Designing a minibinder for the Aeromonas head decoration protein

Target sequence: MTQFSRKAELRLSSIVAAGHPPIIHSIALKAGWAGIEAGVPLHVTTDGADLWDGEASVPVTPGVDAAPATVALPMMGIALNTPQAGDGSVLALLHGCYRADAVTVGGQGLTQAQALTLMAAGLYPEDSWGG

Starting binder, 91 residues: MIKALVNNSRVLKRRDPSKGQLYNAAIGIDMVYRDARGDEEKAERVKNIKARIREKSGYSEKDKQELYDLLQELINAYRDVIKKEYPDFFN

Predicted complex (target, then binder):
Amino acid sequence: MTQFSRKAELRLSSIVAAGHPPIIHSIALKAGWAGIEAGVPLHVTTDGADLWDGEASVPVTPGVDAAPATVALPMMGIALNTPQAGDGSVLALLHGCYRADAVTVGGQGLTQAQALTLMAAGLYPEDSWGG
Amino acid sequence: MIKALVNNSRVLKRRDPSKGQLYNAAIGIDMVYRDARGDEEKAERVKNIKARIREKSGYSEKDKQELYDLLQELINAYRDVIKKEYPDFFN
């Protein structure tokens, strides 16, 4: 039998960047959203958290009728664990610095527009060391 | 992109992926079709499945199968690069 591992349950040290005090809370999940993975950005609403689909709210492509994205996004966070089926909450970084290479949308690294959207929500990328 | 294709293939092969897992896979597949392949028709098909996953009315087994088929098309299109970066993926 292999030794037990805790790596997949909580990934605080691999996602949260040092050098800025983080704000971390356990937040409610929307029903049916267990199984999101640590390192994914979240929308946090009064009904709970679900997965942000990566649509940038800051201008990525200038449009004829495009307006700047509103700054009134309810709240965003970054999942710090992978909730299991039946879990009603997820641990999330709500404010602070995150390691740029540890956060993904759709399994891919953040675009500039996505990172700017997270910055508008108080989530700031830092390069990760030891890559 | 290649990491996303590999990870999404593993997720979609699971017997009972969660809504969050399916939604995340759909986000990634949409991005590849739309941004890397410029295939807006297939990207839109994926986007419609993604929307159904989010809705209370839900998604069907046909939706899951279509998402898997569209992902397999991408896997095949990038087979050589996937072999180079993930040599054990096709074992």
């Amino acid at each position: 039998m292999t030794q037990f591992s805790r790596k997949a349950e909580l990934r605080l040290s691999s996602i949260v960047a040092a050098g800025h005090p983080p704000i971390i809370h356990s937040i409610a999940l929307k029903a049916g959203w267990a199984g999101i993975e640590a390192g994914v950005p979240l929308h946090v609403t009064t009904d709970g958290a679900d997965l942000w689909d990566g649509e940038a709210s800051v201008p990525v492509t200038p449009g004829v009728d495009a307006a700047p994205a509103t700054v009134a996004l309810p709240m965003m966070g970054i999942a710090l664990n992978t909730p299991q089926a039946g879990d009603g909450s997820v641990l999330a970084l709500l404010h602070g610095c995150y390691r740029a290479d540890a956060v993904t949308v759709g399994g891919q690294g953040l675009t500039q527009a996505q990172a700017l959207t997270l910055m508008a929500a108080g989530l700031y990328p830092e390069d990760s060391w030891g890559g | 992109m290649i990491k996303a294709l590999v990870n999404n293939s593993r997720v979609l092969k699971r017997r009972d992926p969660s809504k969050g897992q399916l939604y995340n896979a759909a986000i990634g597949i949409d991005m590849v079709y739309r941004d890397a392949r410029g295939d807006e028709e297939k990207a839109e098909r994926v986007k419609n499945i993604k929307a159904r996953i989010r809705e209370k009315s839900g998604y069907s087994e046909k939706d899951k199968q279509e998402l898997y088929d569209l992902l397999q098309e991408l896997i095949n299109a990038y087979r050589d690069v996937i072999k180079k970066e993930y040599p054990d993926f096709f074992n």

The site on the head decoration protein is mostly loops, with a short stretch of strand. It offers hydrophobic side chains at W33, L51 and V105, accessible backbone around A34 and G106, and acidic groups at D50, D53 and E55. The starting binder meets it mainly through helix 2, flanked by helices 1 and 3. All structures and binding outcomes here are computed, not measured. Replacements always refer to the binder.

1. What happens when A4M in helix 1 joins N24I and M31D in helix 2? Predicted affinity falls sharply, and the candidate cannot be placed reliably on the target. Originally, binder A4 rests against target G107 and Q108, binder N24 hydrogen-bonds to the target's G106 backbone, and binder M31 covers target V105 and Q108. Isoleucine cannot make that side-chain bond, and aspartate brings charge to a hydrophobic contact, but the three effects cannot be separated.

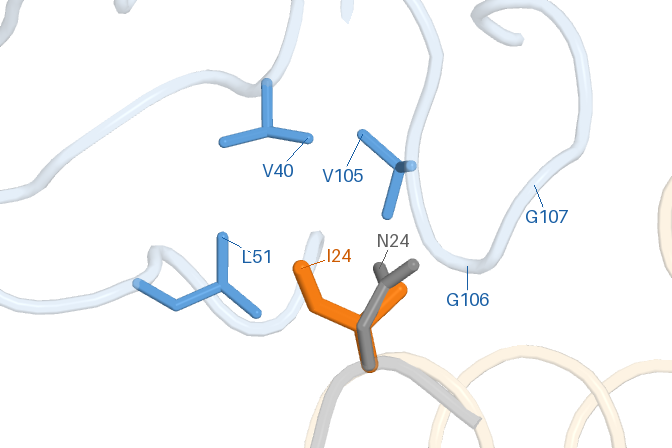
N24I overlaid on the earlier pose near target L51, V105 and G106, with the old side chain gray, the new one orange and target residues blue. Each close-up shows one of several predicted models, with close polar atoms joined by dashes; the text goes by what most predictions agree on, which may be fewer bonds.

2. How does S18R, in the loop before helix 2, compare with the start? It is expected to be a weaker binder. The serine hydrogen-bonds to the backbone of target A34, whereas the arginine candidate has no dependable binding arrangement, leaving the cause uncertain.

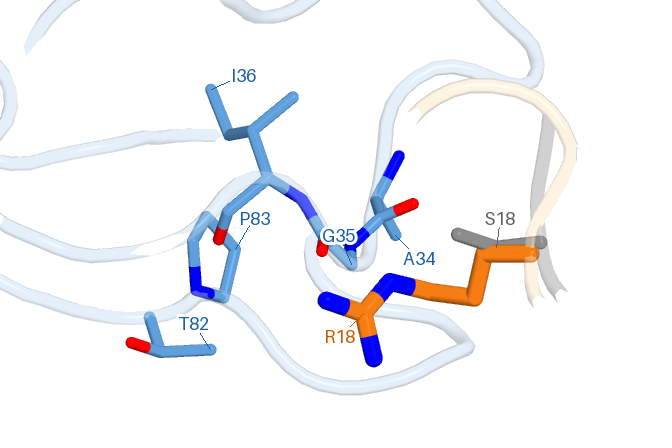
S18R overlaid on the earlier pose, beside target A34, G35 and I36.

3. What does G28L do in helix 2? It comes out behind in the prediction. Glycine only grazes target G106 and Q108, while leucine presses against G106. Binder K19 and N24 gain contacts with target A34 and G35, but binder K19 and Y23 lose target W33, and binder N24 loses target L51. A side chain here seems to shift the helix off its hydrophobic footing.

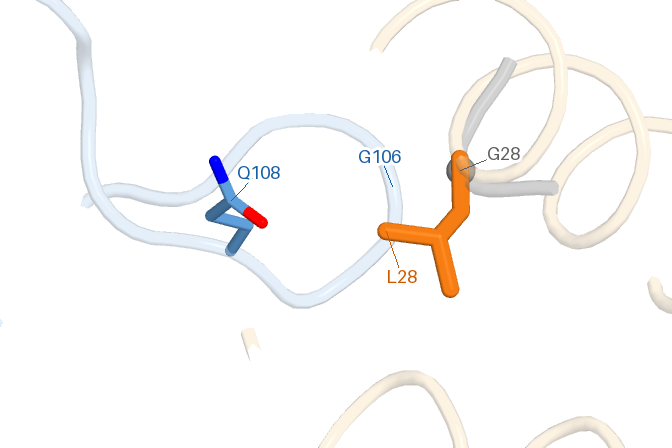
G28L beside target G106 and Q108.

4. What comes of pairing K19A and N24L in helix 2? A much weaker binder is predicted, with no clear placement. Alanine lacks the long chain that lysine lays against target G32 and W33, and leucine cannot reproduce asparagine's hydrogen bond to target G106. Either loss could matter.

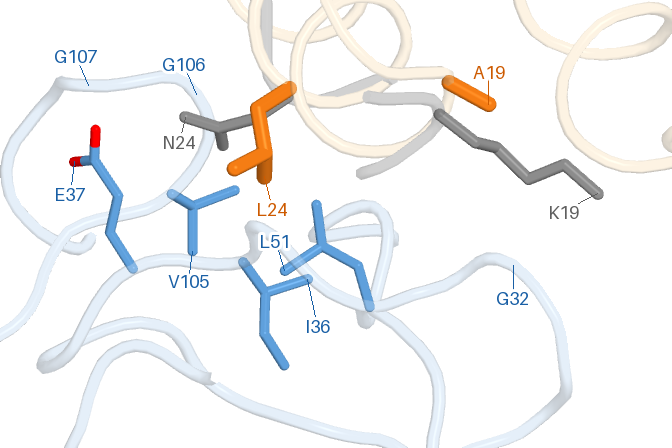
K19A and N24L overlaid on the earlier pose, near target G32, L51 and G106.

5. How do A4S in helix 1, S18W in the loop and Q21L in helix 2 fare together? They come out far behind in the prediction. The original residues touch target G107 and Q108, bond to target A34 and brush target G35, respectively. The new contacts are too uncertain to single out a cause.

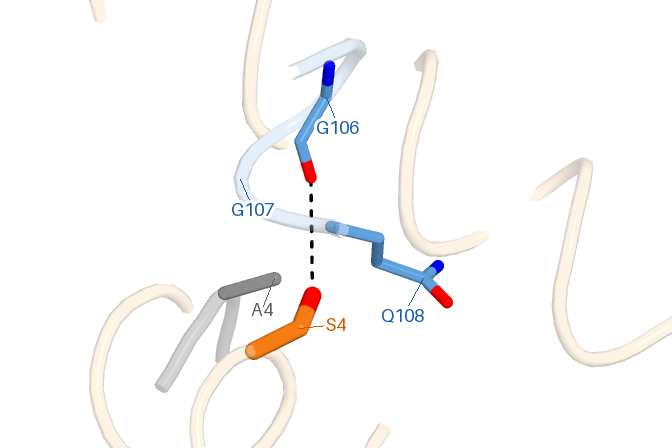
A4S beside target G106, G107 and Q108.

6. What is the effect of N8F in helix 1? Predicted affinity rises, and this candidate becomes the best design so far. Asparagine scarcely reaches target G106, whereas phenylalanine packs against it. Glycine leaves its backbone exposed, so the flat ring probably helps by covering that surface. N8F is carried forward.

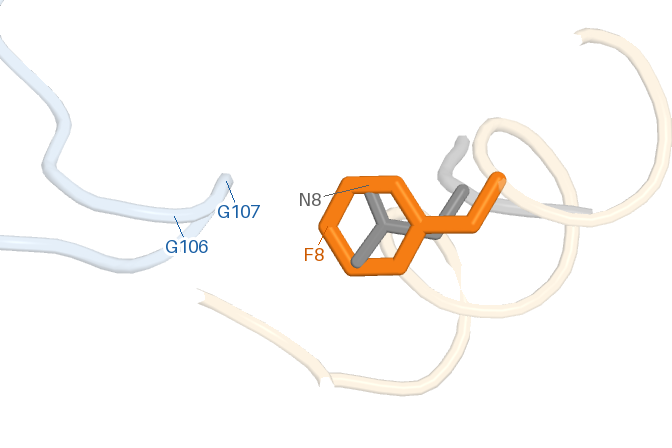
N8F beside target G106 and G107.

7. With F8 in place, what does N24Y do in helix 2? The candidate is expected to be a weaker binder. Tyrosine keeps asparagine's contact with target L51, adds packing against target V40, G106 and G107, and hydrogen-bonds to target T104 and the G107 backbone. However, binder I27 loses target L51, suggesting that the ring gains its contacts at the expense of neighbouring packing.

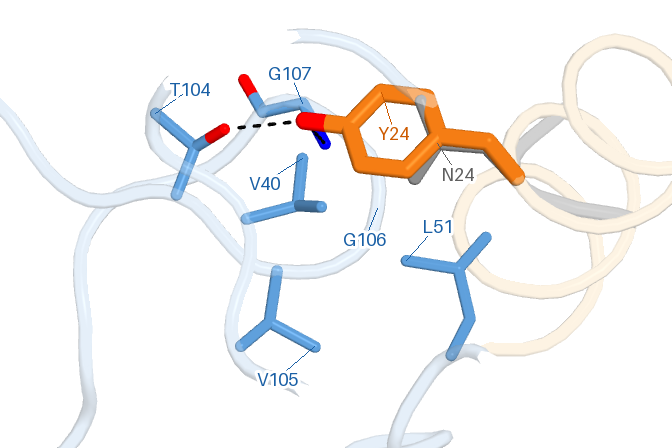
N24Y among target V40, L51, T104, G106 and G107.

8. What if the loop replacement S18R is combined with K19L at the start of helix 2? Predicted affinity drops steeply, and no trustworthy complex emerges. The pair removes both the serine bonded to target A34 and the lysine lying against target G32 and W33, which may loosen the hold on that loop.

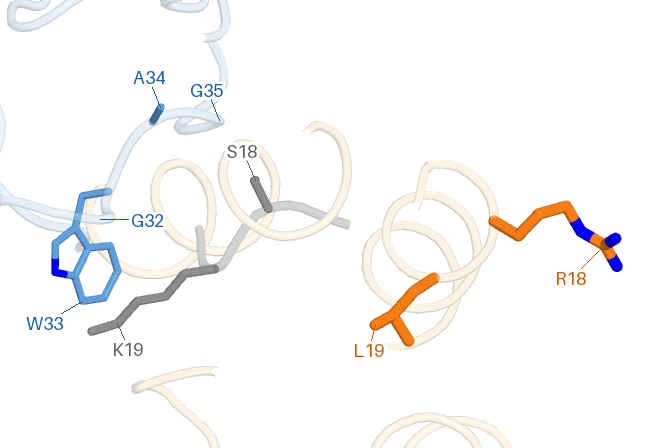
S18R and K19L overlaid on the earlier pose, near target G32, W33 and A34.

9. Where do K19H and I27G in helix 2, plus R54M in helix 3, leave the design? Far behind in the prediction, with its position on the target unresolved. Glycine removes a side chain that touches target L51, D53, V105 and G106. Methionine cannot keep arginine's salt bridge to target D50, and histidine alters the residue facing target W33. Any of these may contribute.

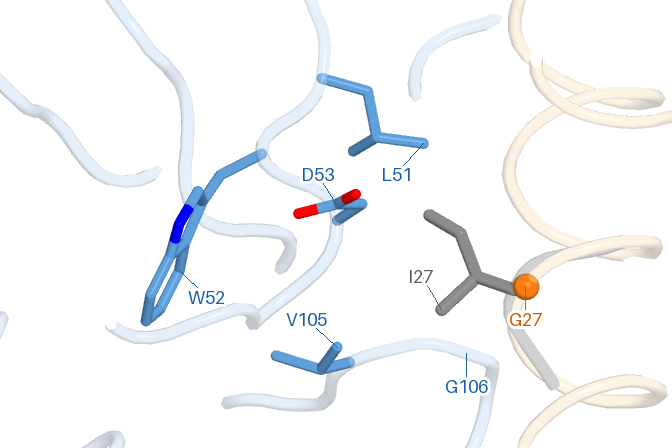
I27G overlaid on the earlier pose, near target L51, D53, V105 and G106.

10. How does helix 2 respond to Q21K with I27Y? The candidate is expected to be a far weaker binder, and its contacts cannot be assigned reliably. Binder Q21 only skims target G35, while binder I27 sits centrally against target L51 and V105. Tyrosine may fit that space poorly, though the lysine could also be responsible.

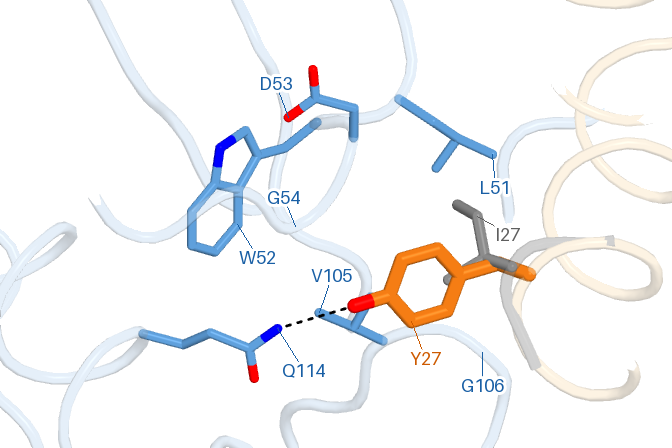
I27Y among target L51, W52, D53 and V105.

11. What follows from G28T in helix 2? Predicted affinity falls a long way. Unlike glycine, threonine packs against target G106 and hydrogen-bonds to its backbone, but binder M31 loses target V105. As with leucine, filling this position appears to disturb more valuable packing nearby.

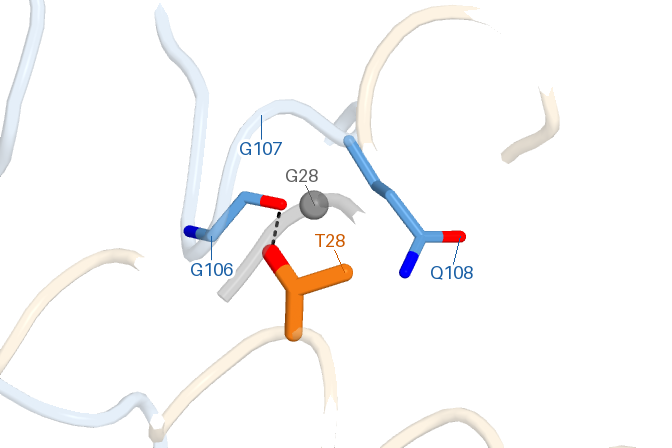
G28T beside target G106, G107 and Q108.

12. What about K19M and N24D in helix 2, together with R54Y in helix 3? This candidate trails badly in the prediction and finds no convincing placement. It removes positive charges beside target W33 and D50 and puts a negative one where asparagine touches target L51. That shift may be unfavorable at an acidic site, but no replacement is isolated.

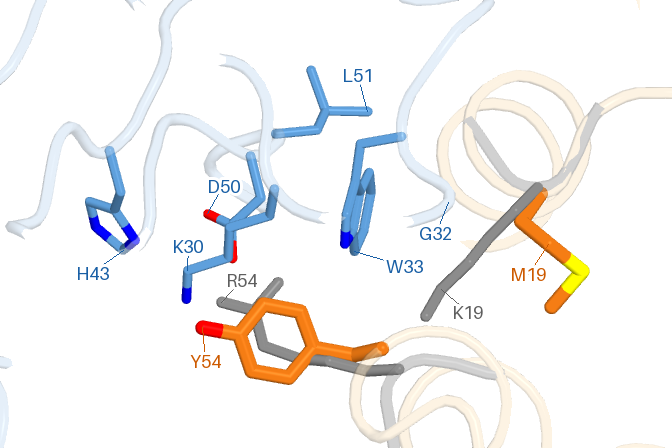
R54Y and K19M overlaid on the earlier pose, near target G32, W33 and D50.

13. How does K50Y in helix 3 affect binding? Predicted affinity falls. Both side chains lie against target D53, but only lysine forms a salt bridge with it. In this setting, tyrosine seems to offer nothing in return for the lost charge pair.

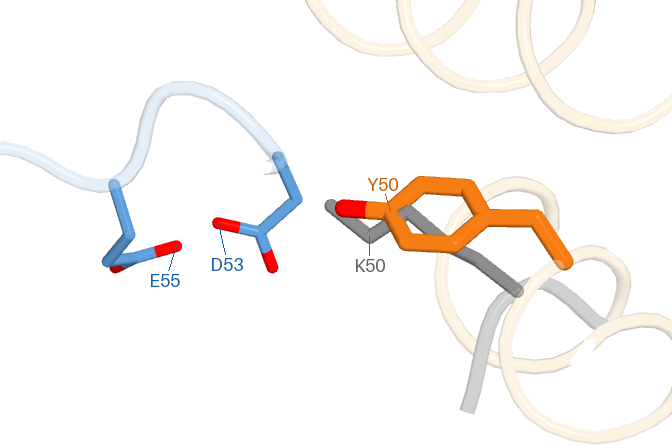
K50Y beside target D53 and E55.

14. What does K19R bring to helix 2? Predicted affinity is essentially unchanged, so the best design so far keeps lysine. Arginine retains target W33 and gives up target G32, while binder G20 gains a backbone-to-backbone hydrogen bond with target A34. Either long, positive side chain appears suitable beside the tryptophan ring.

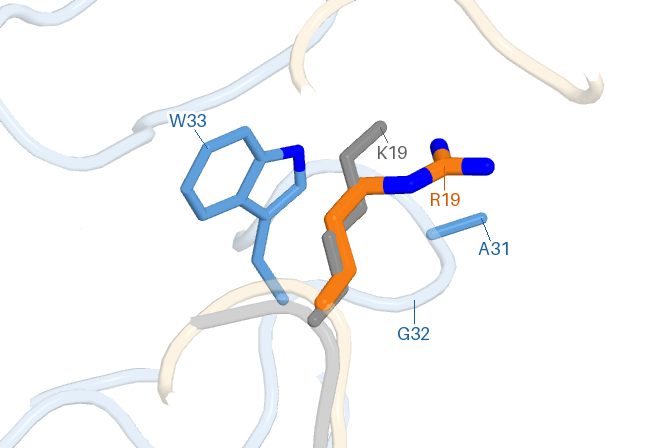
K19R beside target A31, G32 and W33.

15. How does G28Y fare in helix 2? A much weaker binder is expected, with no reliable bound structure. Glycine sits just within reach of target G106 and Q108. Taken with leucine and threonine, this result suggests that the helix passes too close to that loop to accommodate these side chains.

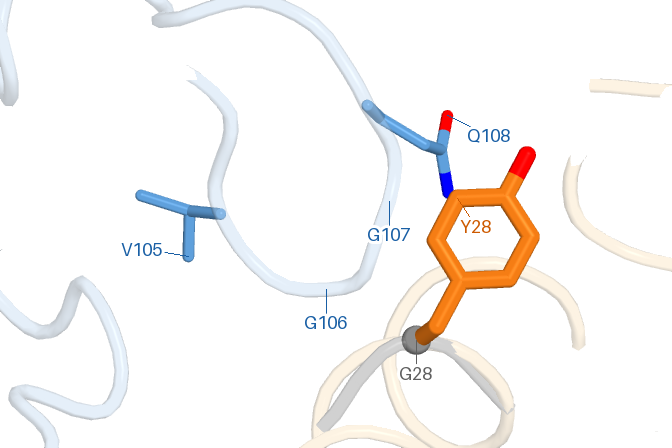
G28Y overlaid on the earlier pose, near target V105, G106 and Q108.

16. What happens when S18R in the loop accompanies D30R and V32T in helix 2? The candidate comes out ahead in the prediction, and all three replacements enter the best design so far. Binder D30 has no lasting target contact, but R30 forms a salt bridge with target E55, as does the existing binder R34. Threonine hydrogen-bonds to target Q108, which valine hardly touches. Binder R18 loses serine's bond to target A34 and finds no steady partner. Since S18R alone was unfavorable earlier, the gain probably comes from one or both helix replacements.

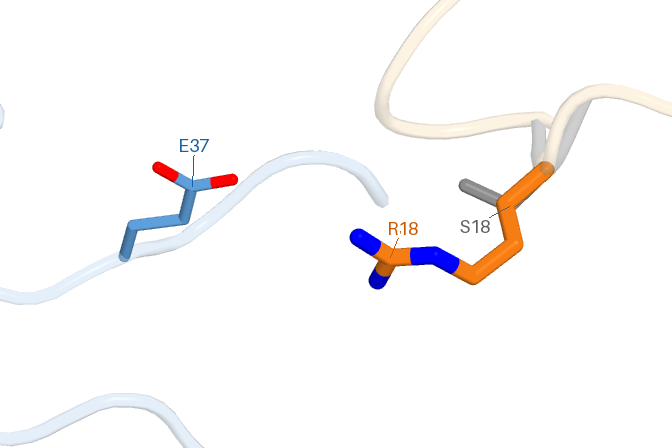
S18R near target E37, with the old binder overlaid on the new pose.

17. What does K19L do by itself in helix 2? Predicted affinity falls heavily. Lysine now rests against target A34, and with leucine the binding position becomes uncertain. Given that arginine is tolerated, length and positive charge seem to matter more here than hydrophobicity.

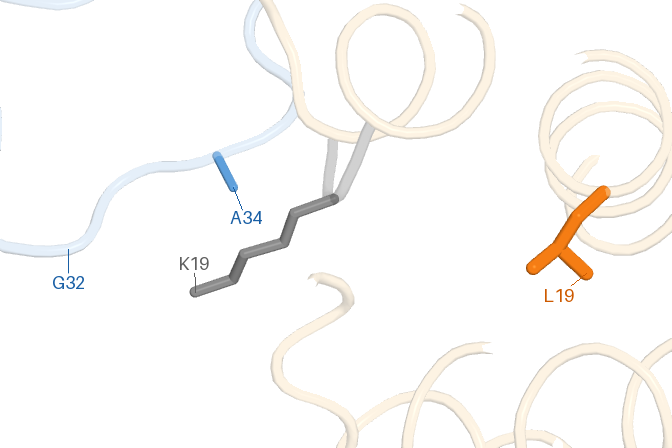
K19L overlaid on the earlier pose, near target G32 and A34.

18. How does A4V in helix 1 compare with the best design so far? It lands far behind in the prediction. Alanine touches target G107, and valine touches both G107 and Q108. Valine is generally less favorable in helices, but the contacts themselves do not explain the loss.

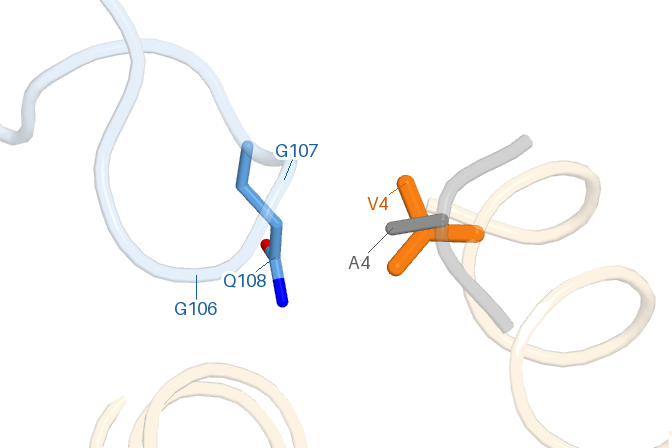
A4V beside target G106, G107 and Q108.

19. What results from K50Y together with R54H in helix 3? The candidate is expected to be a stronger binder, and both replacements are kept. Tyrosine trades lysine's salt bridges with target D53 and E55 for a hydrogen bond to D53 and added packing against target P59. Histidine gives up arginine's salt bridge to target D50 and its bond to the target's G32 backbone. Instead, it hydrogen-bonds to D50 and nestles against target W33, D50 and P59. Elsewhere, binder A4 loses target G107. The new packing may help, as may removing arginine's charge from beside target K30. K50Y alone was unfavorable earlier, so the benefit may lie in R54H or in the combination.

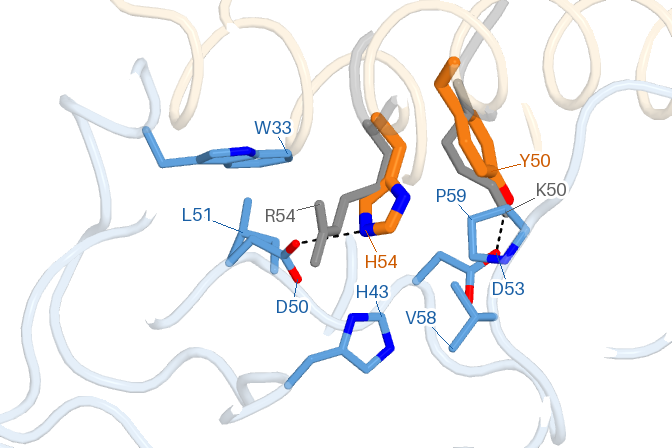
R54H and K50Y near target W33, D50, D53 and P59, with the old binder overlaid on the new pose.

The best design overall is candidate 19, carrying N8F, S18R, D30R, V32T, K50Y and R54H. It comes out far ahead of the start in the prediction, and its interface is modelled with confidence.

Final sequence: MIKALVNFSRVLKRRDPRKGQLYNAAIGIRMTYRDARGDEEKAERVKNIYARIHEKSGYSEKDKQELYDLLQELINAYRDVIKKEYPDFFN

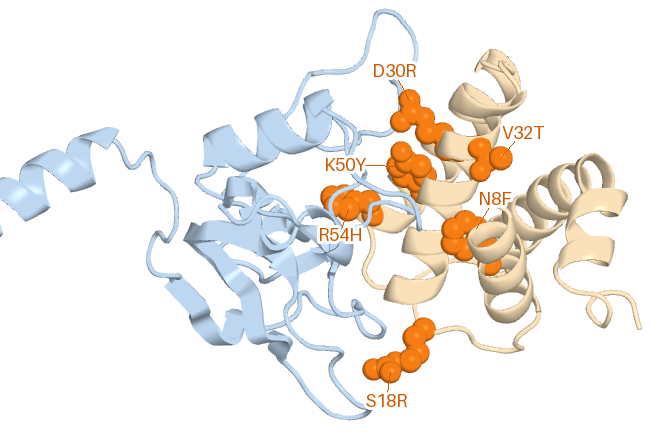
The final complex, with the target pale blue, the binder pale orange and side chains that differ from the start shown as orange spheres.

What does this target want from a binder? The predictions favor a hydrophobic face on helix 2, with binder Y23, I27 and M31 covering target W33, L51 and V105. Hydrogen bonds to the target's backbone frame this patch, running from binder G20, Q21 and N24 to target A34, G35 and G106, respectively. Binder position 19 suits a long, positive side chain, either lysine or arginine. Phenylalanine at position 8 is the only replacement favorable on its own, although it is not among the final model's main contacts.

Around the acidic edge, the predictions favor binder R30 and R34 facing target E55, and hydrogen-bonding rings at binder positions 50 and 54 that meet target D53 and D50 while covering P59. The support for these comes from combined replacements. The predictions argue against adding a side chain at binder G28 or placing valine at 4, leucine at 19 or tyrosine at 24, and both combinations that alter binder I27 also fare poorly. Above all, they disfavor new contacts that cost the central helix its existing hydrophobic packing.